The target was a DUF3253 domain-containing protein from Pseudomonadota, possibly one domain of a longer chain. Its site ran along the N-terminal helix and took in the end of a later helix, an adjoining loop and the C-terminal strand.

Target sequence: MTSTRYVERILELLAQRDSGKPICPSEVLPVEERKDKVKMEEVREAARGLERKGEIEITQKGRAVDPKSIKGPIRLRLKK

Starting antibody Fv: VH: QVQLQQPGAELVKPGASVKLSCKASGYTLTGSWIHWVKQRPGRGLEWIGRIIPGGVFIKYNEKFKSKATLTVDKPSSTAYMQLSSLTSEDSAVYYCARLLVSTDFVLDYWGQGTTVTVSS VL: QAVVTQESALTTSPGETVTLTCRSSTGAITDDHLPNWVQEKPDHLFTGLIGGTSYRAPGVPARFSGSLIGNKAALTITGAQTEDEAIYFCALITDEYTVFGGGTKLTVL

Modelled complex:
Amino acid sequence: MTSTRYVERILELLAQRDSGKPICPSEVLPVEERKDKVKMEEVREAARGLERKGEIEITQKGRAVDPKSIKGPIRLRLKK
Amino acid sequence: QVQLQQPGAELVKPGASVKLSCKASGYTLTGSWIHWVKQRPGRGLEWIGRIIPGGVFIKYNEKFKSKATLTVDKPSSTAYMQLSSLTSEDSAVYYCARLLVSTDFVLDYWGQGTTVTVSS
Amino acid sequence: QAVVTQESALTTSPGETVTLTCRSSTGAITDDHLPNWVQEKPDHLFTGLIGGTSYRAPGVPARFSGSLIGNKAALTITGAQTEDEAIYFCALITDEYTVFGGGTKLTVL
Repeated sequence: MTSTRYVERILELLAQRDSGKPICPSEVLPVEERKDKVKMEEVREAARGLERKGEIEITQKGRAVDPKSIKGPIRLRLKK
Repeated sequence: QVQLQQPGAELVKPGASVKLSCKASGYTLTGSWIHWVKQRPGRGLEWIGRIIPGGVFIKYNEKFKSKATLTVDKPSSTAYMQLSSLTSEDSAVYYCARLLVSTDFVLDYWGQGTTVTVSS
Repeated sequence: QAVVTQESALTTSPGETVTLTCRSSTGAITDDHLPNWVQEKPDHLFTGLIGGTSYRAPGVPARFSGSLIGNKAALTITGAQTEDEAIYFCALITDEYTVFGGGTKLTVL
């Protein structure tokens, strides 16, 4: 199940960000929660849900990537 | 001191359009959703839609998709709702309300509402 | 589309504890529905009390609390006061929609 709280926080952060600039998934969580691996995975699942709906892009090193094959840090951004 | 300021009344003719304003003050508009809600006597509250400042993300109640258009002007900290093709069914009080993530998604502040009267 | 149902009216007395409930036609209400409670006082004065199930907005009296009880969202007023006489709306918020209940008129005699 995609978390409504995390979906809304992703959209809020992206709306605040300068045009086209990405966010890190950890920015969705309060600093004290960022080491919680369960919550971090829930954030990533919310991001994948938004990407499937065509509302955001998941990128690595500035390029859109297949979420299922990603290893390493990712970024979330508005679709162009 | 957070306020959502709405005009008190709008008198409009059937078939016309009206653009309702909701001016935010006392906080930074960015990062919060503005919701729009319709109230008719005896009919409770109907959710129209929501928009986040910058206008990037908008959601509508399907019932209102062809009736309402939501926009935001960030420089003036003002959200707008345009209602089109007005009929008597659109006579109502319309509210804007803030949804804020940092208060764990409370609809905490509401405008005083704009009474729209559609009459010939 | 979800239909949200609330008691149409409840009567209580000053000092009593009263619980208002909110039920969804689509099933159990969860934390992920971000249950909200909003108070309407005369002259269309709307104030948000509770969001995210149980988070009390700043400045809201501590006698107001939110919870999940079984399949419902609940607003409990512990030690009701005469100024709590109002209409209380429940709202459910998801990433796709927001829906309001029909409202509960609370009378404090």

All structures and binding effects described here were computed, not measured. Binder residues carry HC or LC for the heavy or light chain, and unprefixed residues belong to the target. Numbering is sequential along each chain rather than by an antibody scheme.

In the starting design, the first current lead, HC W33 hydrogen-bonded to E8 and HC R50 formed a salt bridge with it. R5 was surrounded by HC D104, HC F105, LC D31, LC L34 and LC G52. CDR-H2 covered L11, A15 and L78 and reached E55, while CDR-L3 met K53.

The first mutant was HC S32N + HC I52N + HC D104W + LC D95M. HC S32 had grazed E12, HC I52 had rested against E12 and A15, and HC D104 had paired with R5. LC D95 had touched V7 and formed a salt bridge with K53. The set was predicted to weaken binding greatly, and the model could not place the binder reliably. Removing acidic partners from both R5 and K53 was a plausible cause, though no single mutation could be blamed.

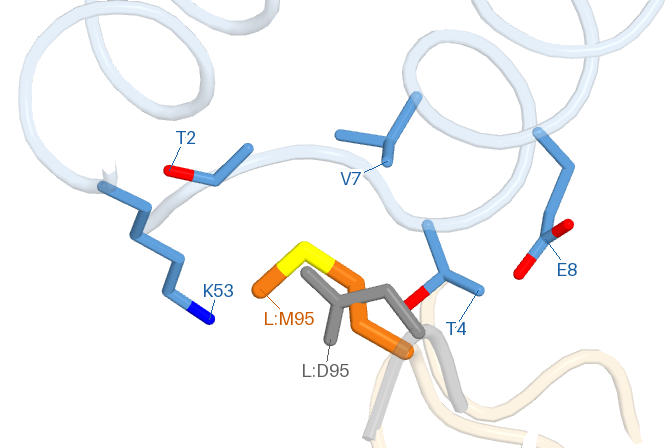
LC D95M near T4, V7, E8 and K53, with the old side chain in gray, the new one in orange and target residues in blue. Only one of the repeated predictions is pictured each time, with dashes for its possible hydrogen bonds; only those that persist from model to model count as bonds in the text.

In LC L34F + LC D95T, the first mutation replaced a leucine lying against T4 and R5, and the second replaced the aspartate beside V7 and K53. The binder bearing them was expected to stick less well than the current lead. No dependable pose emerged. The larger ring may have crowded T4 and R5, or the branched threonine may have fitted poorly beside V7.

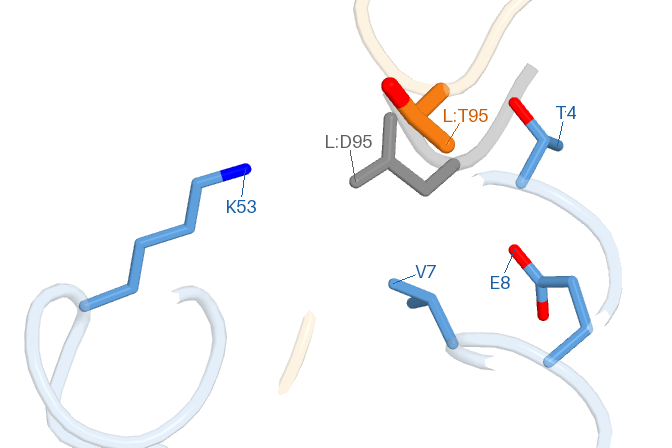
LC D95T with target T4, V7, E8 and K53.

HC G31I + LC D32L placed aliphatic side chains at both ends of the helix. HC G31 had only brushed E12 and Q16, whereas LC D32 had sat against S3 and T4 and hydrogen-bonded to the side chain and backbone of T4. This pair was flagged as probably far looser than the current lead, with its binding geometry unresolved. Leucine has no polar atoms in its side chain to offer the start of a helix, and isoleucine added bulk where there had been none.

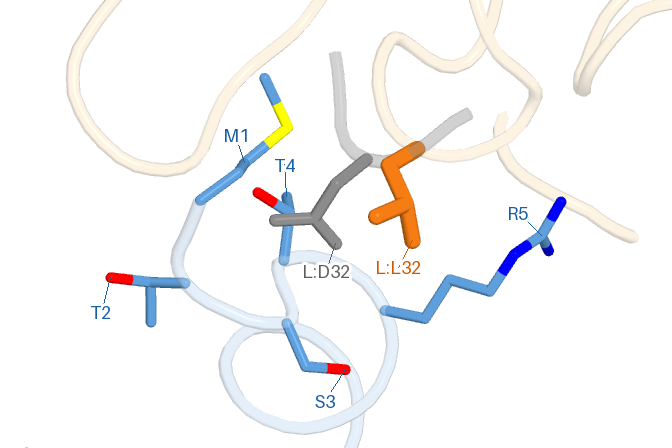
LC D32L beside target residues M1 through R5.

HC V101F + LC D32H changed the valine that leaned on E12 and the same aspartate at T4. For this mutant, predicted binding was higher, and it became the current lead. HC F101 stayed against E12, while LC H32 lay against M1 and S3 and kept the hydrogen bond from its own backbone to T4. Elsewhere, HC V56 picked up A15 and HC I52 let go of E12. The phenyl ring may have covered more of the helix, with histidine polar enough to be tolerated, but their contributions were not separated.

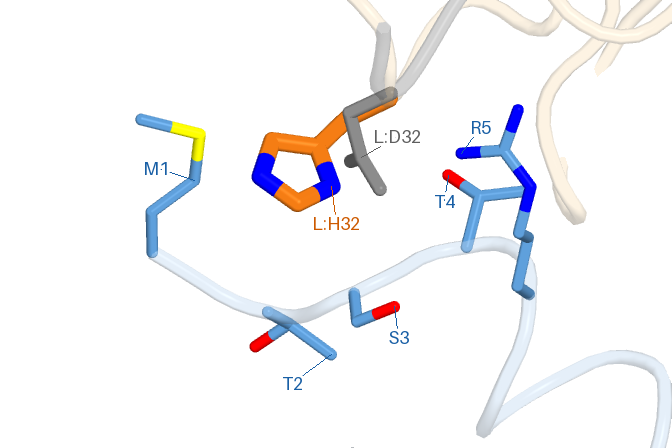
LC D32H beside target residues M1 through R5.

Next came HC G31S + LC E96D. The glycine had been skimming Q16, and LC E96 had lain against K53 in a salt bridge. The pair was computed to weaken binding sharply and gave no trustworthy complex. Aspartate keeps the charge of glutamate but is one methylene shorter, so it may have fallen short of K53.

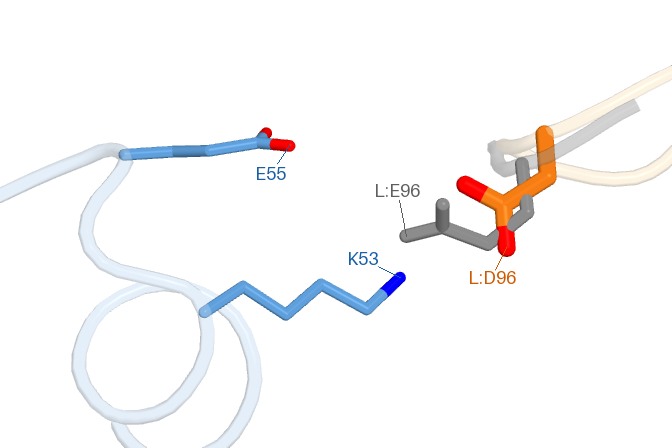
LC E96D with target K53 and E55.

HC K59A + HC F105E + LC D31Y + LC D95R altered the salt-bridge partners of E55 (HC K59), R5 (LC D31) and K53 (LC D95), along with the ring lying on R5 and E8 (HC F105). This binder was predicted to stick far worse than the current lead, and its position was uncertain. Besides removing those charge pairs, the mutations would have put an acid near E8 and a base near K53, both probably repulsive.

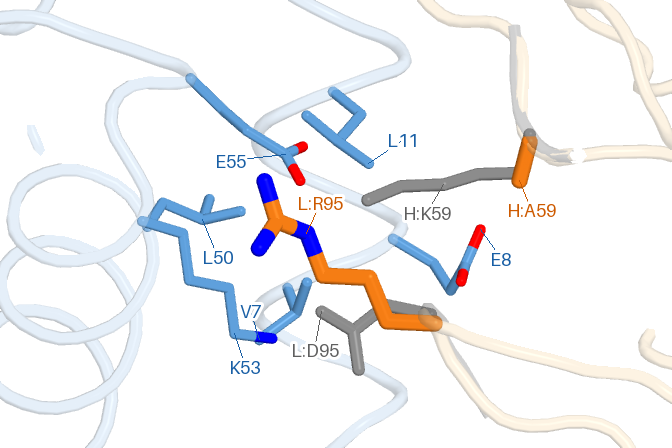
LC D95R and HC K59A laid onto the earlier design's pose, near V7, E8, L11, K53 and E55.

HC L29F + LC D95S combined a CDR-H1 position that had no lasting target contact with the aspartate at V7 and K53. It was flagged as probably tighter and took over as the current lead. HC F29 remained off the target, and LC S95 only skimmed T4, V7, E8 and K53. The heavy chain's contacts shifted: the HC G31 backbone hydrogen-bonded to Q16, HC I52 regained E12 and HC F101 reached R9, while HC V56 left A15 and L78 and HC F57 left A15.

The salt bridge from LC D95 was therefore dispensable in this setting. A small neutral residue so close to E8 may have let the helix settle differently, or HC F29 may have reshaped its loop from behind.

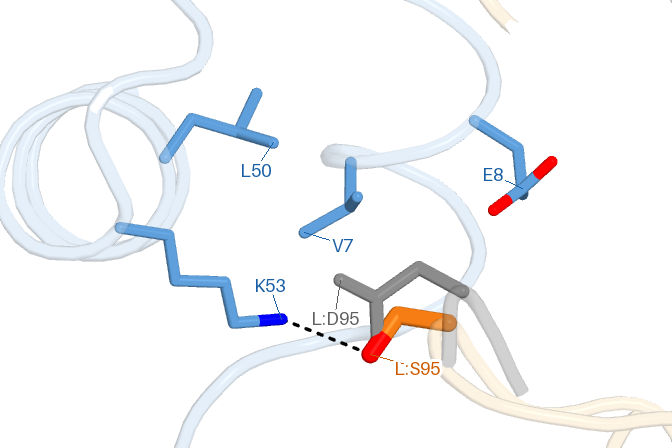
LC D95S among target V7, E8, L50 and K53.

HC G31S + LC H32D replaced the glycine now bonded to Q16 and the histidine at M1, S3 and T4. Predicted binding held about steady, and the current lead was kept. HC S31 made only glancing contact with Q16, while the restored LC D32 hydrogen-bonded to S3 and T4. A loss at one end of the helix may have offset a gain at the other. Since HC G31S was tolerated here, LC E96D became the likelier cause of the earlier drop when those two were paired.

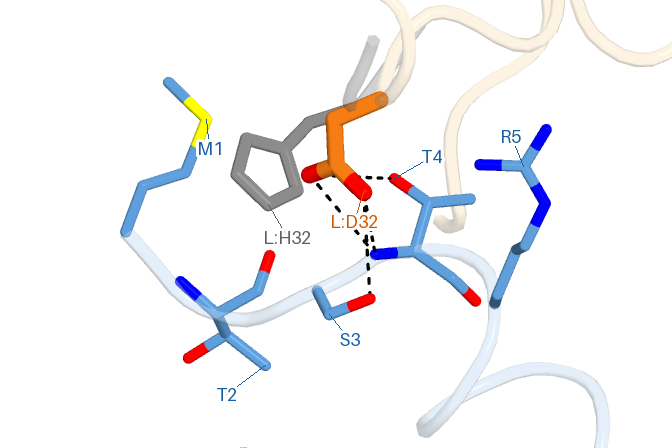
LC H32D beside target residues M1 through R5.

In HC F105Y + LC E96S, the original phenylalanine had spanned R5, E8, R9 and E12, and the glutamate had paired with K53. The mutations were predicted to weaken binding. HC Y105 kept those contacts and added hydrogen bonds to E12 and the R9 backbone, but LC S96 hardly reached K53, and the bond from HC G31 to Q16 disappeared. The new hydrogen bonds apparently did not make up for the losses, again suggesting that K53 needed a long acidic partner.

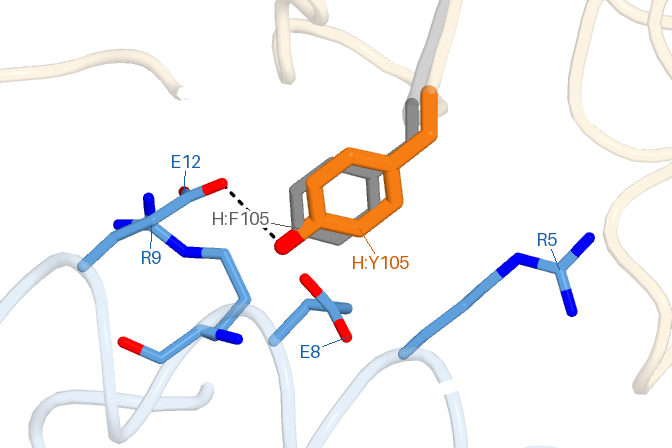
HC F105Y against target R5, E8, R9 and E12.

HC F101V + LC D31E changed a phenylalanine that lay on R9 and bonded to E12 through its backbone, and an aspartate that held R5 by a salt bridge and a backbone hydrogen bond. The resulting binder was expected to stick less well than the current lead. HC V101 touched only E12, and LC E31 kept the salt bridge without the backbone bond. HC G31 also lost Q16, HC D104 no longer nestled against R5, and HC F105 lost R9. The grip seemed to have loosened along the helix, whether from the missing ring, the longer acid or both.

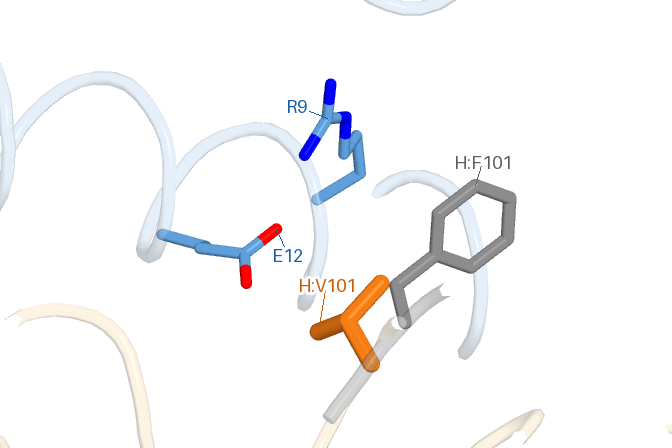
HC F101V with target R9 and E12.

HC G55M + HC D104R replaced a glycine just within reach of A15 and the aspartate lying against R5 in a salt bridge. The pair was flagged as probably much looser, and no settled pose was found. Arginine facing R5 would turn attraction into repulsion, and methionine may have strained the CDR-H2 turn.

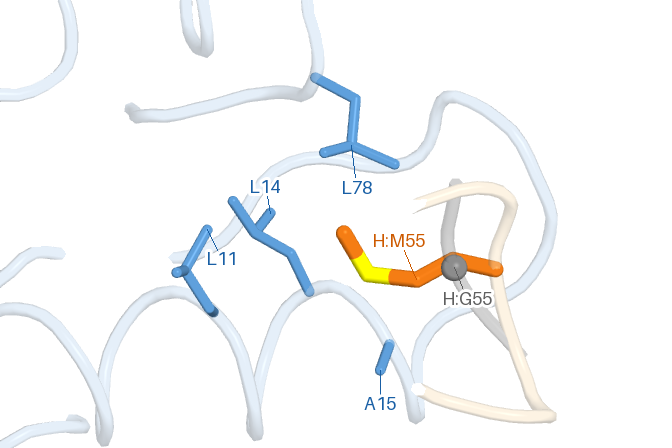
HC G55M near target L11, L14, A15 and L78.

HC F101L + HC F105M + LC H32F + LC L34W exchanged both CDR-H3 rings, which together covered R5, E8, R9 and E12, as well as the CDR-L1 residues at M1, S3, T4 and R5. Computed binding was far lower, with no reliable placement. Aliphatic replacements may have covered the long charged side chains less well than flat rings, while the bulkier CDR-L1 may have crowded the N-terminus.

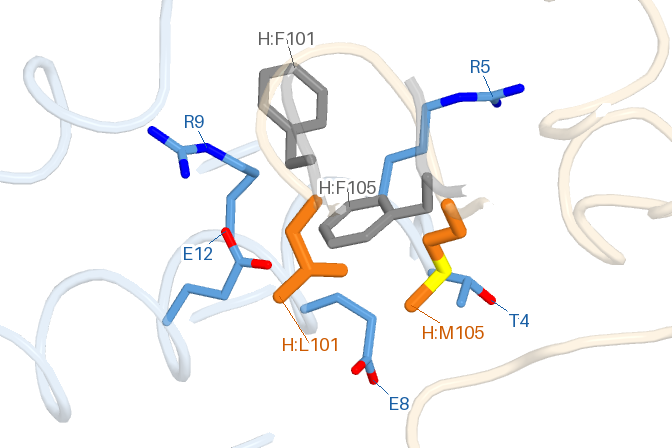
HC F101L and HC F105M laid onto the earlier design's pose, near T4, R5, E8, R9 and E12.

In HC G54I + HC K59N + HC F101K + LC D31Y, the original residues had, respectively, grazed A15, paired with E55, contacted R9 and E12, and held R5. The combination was predicted to weaken binding severely, leaving the complex poorly defined. Lost salt bridges to E55 and R5 could have accounted for this, as could a lysine placed beside R9.

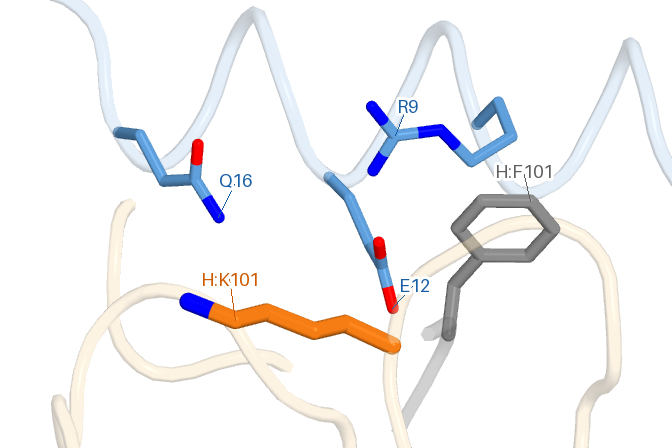
HC F101K laid onto the earlier design's pose, near R9, E12 and Q16.

HC F57L + HC T103G + LC H32D + LC A57L changed the ring on L11 and L78, the histidine at M1, S3 and T4, and two residues with no persistent target contact, HC T103 and LC A57. This binder was predicted to stick better and became the current lead. HC L57 kept L11 and traded L78 for E55. LC D32 hydrogen-bonded to T2, T4 and the backbone of S3 and T4, as suits a carboxylate at the start of a helix. HC G103 and LC L57 stayed off the target. LC H32D had brought no net gain alongside HC G31S, so the contacts did not settle which mutation mattered.

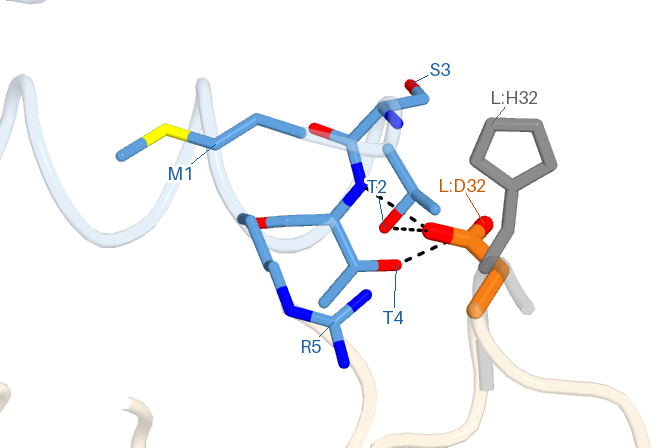
LC H32D with target residues M1 through R5.

HC R50L + HC F101Y + HC F105I + LC S95R altered the arginine paired with E8, both CDR-H3 rings on the helix, and the serine that by then touched V7 and hydrogen-bonded to K53. It was flagged as probably far looser than the current lead, and no credible pose was obtained. E8 would have lost its salt bridge and K53 gained a like-charged neighbor, though the ring changes could also have contributed.

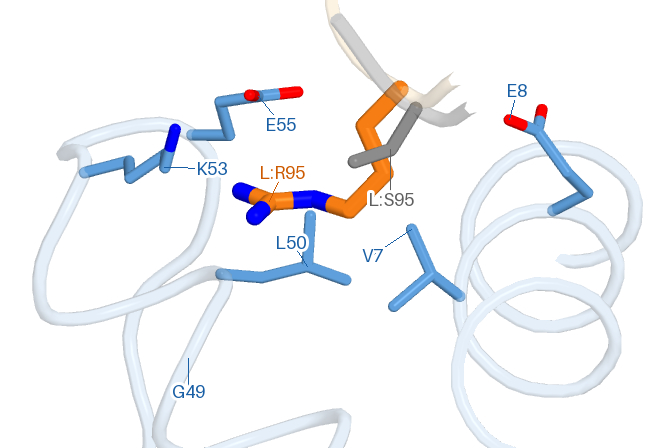
LC S95R near target V7, E8, L50, K53 and E55.

The best design overall was the lead produced by HC F57L + HC T103G + LC H32D + LC A57L. Relative to the start it carried HC L29F + HC F57L + HC V101F + HC T103G + LC A57L + LC D95S, with LC D32 restored. It was predicted to bind far better than the starting design, with moderate confidence in the modelled interface.

Final sequence: VH: QVQLQQPGAELVKPGASVKLSCKASGYTFTGSWIHWVKQRPGRGLEWIGRIIPGGVLIKYNEKFKSKATLTVDKPSSTAYMQLSSLTSEDSAVYYCARLLFSGDFVLDYWGQGTTVTVSS VL: QAVVTQESALTTSPGETVTLTCRSSTGAITDDHLPNWVQEKPDHLFTGLIGGTSYRLPGVPARFSGSLIGNKAALTITGAQTEDEAIYFCALITSEYTVFGGGTKLTVL

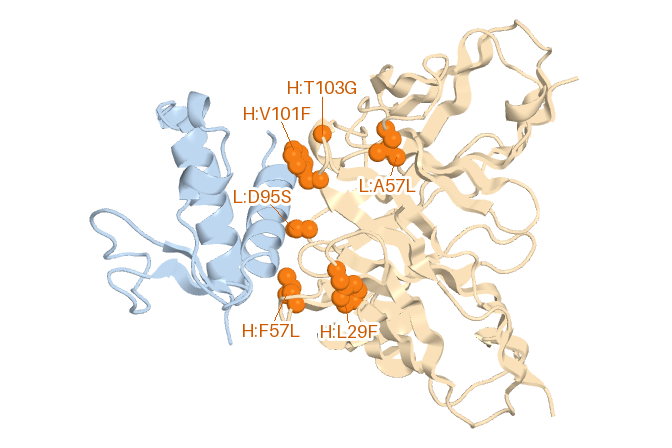
The whole final complex, with the target in pale blue, the binder in pale orange and side chains that differ from the start as orange spheres.

The predictions favored a binder that matched the charges of the N-terminal helix and covered its side chains with rings, although every mutant carried several mutations, so each preference remained an inference. R5 was best served by aspartates at HC D104 and LC D31, with LC L34 alongside, and E8 by HC R50 and HC W33. Phenylalanines at HC F101 and HC F105 covered the stretch from R5 to E12. The helix start suited a polar residue, aspartate or histidine, at LC position 32, and hydrophobic HC I52 and HC L57 met A15 and L11. K53 favored the full reach of LC E96 beside a small, neutral LC S95, and E55 was paired with HC K59.

The predictions disfavored mutants that put positive charge opposite R5, R9 or K53, shortened LC E96, or removed the salt bridges to R5, E8 and E55. They also went against large hydrophobic residues at LC position 32, aromatic rings at LC position 34, and bulky replacements for HC G31, HC G54 and HC G55.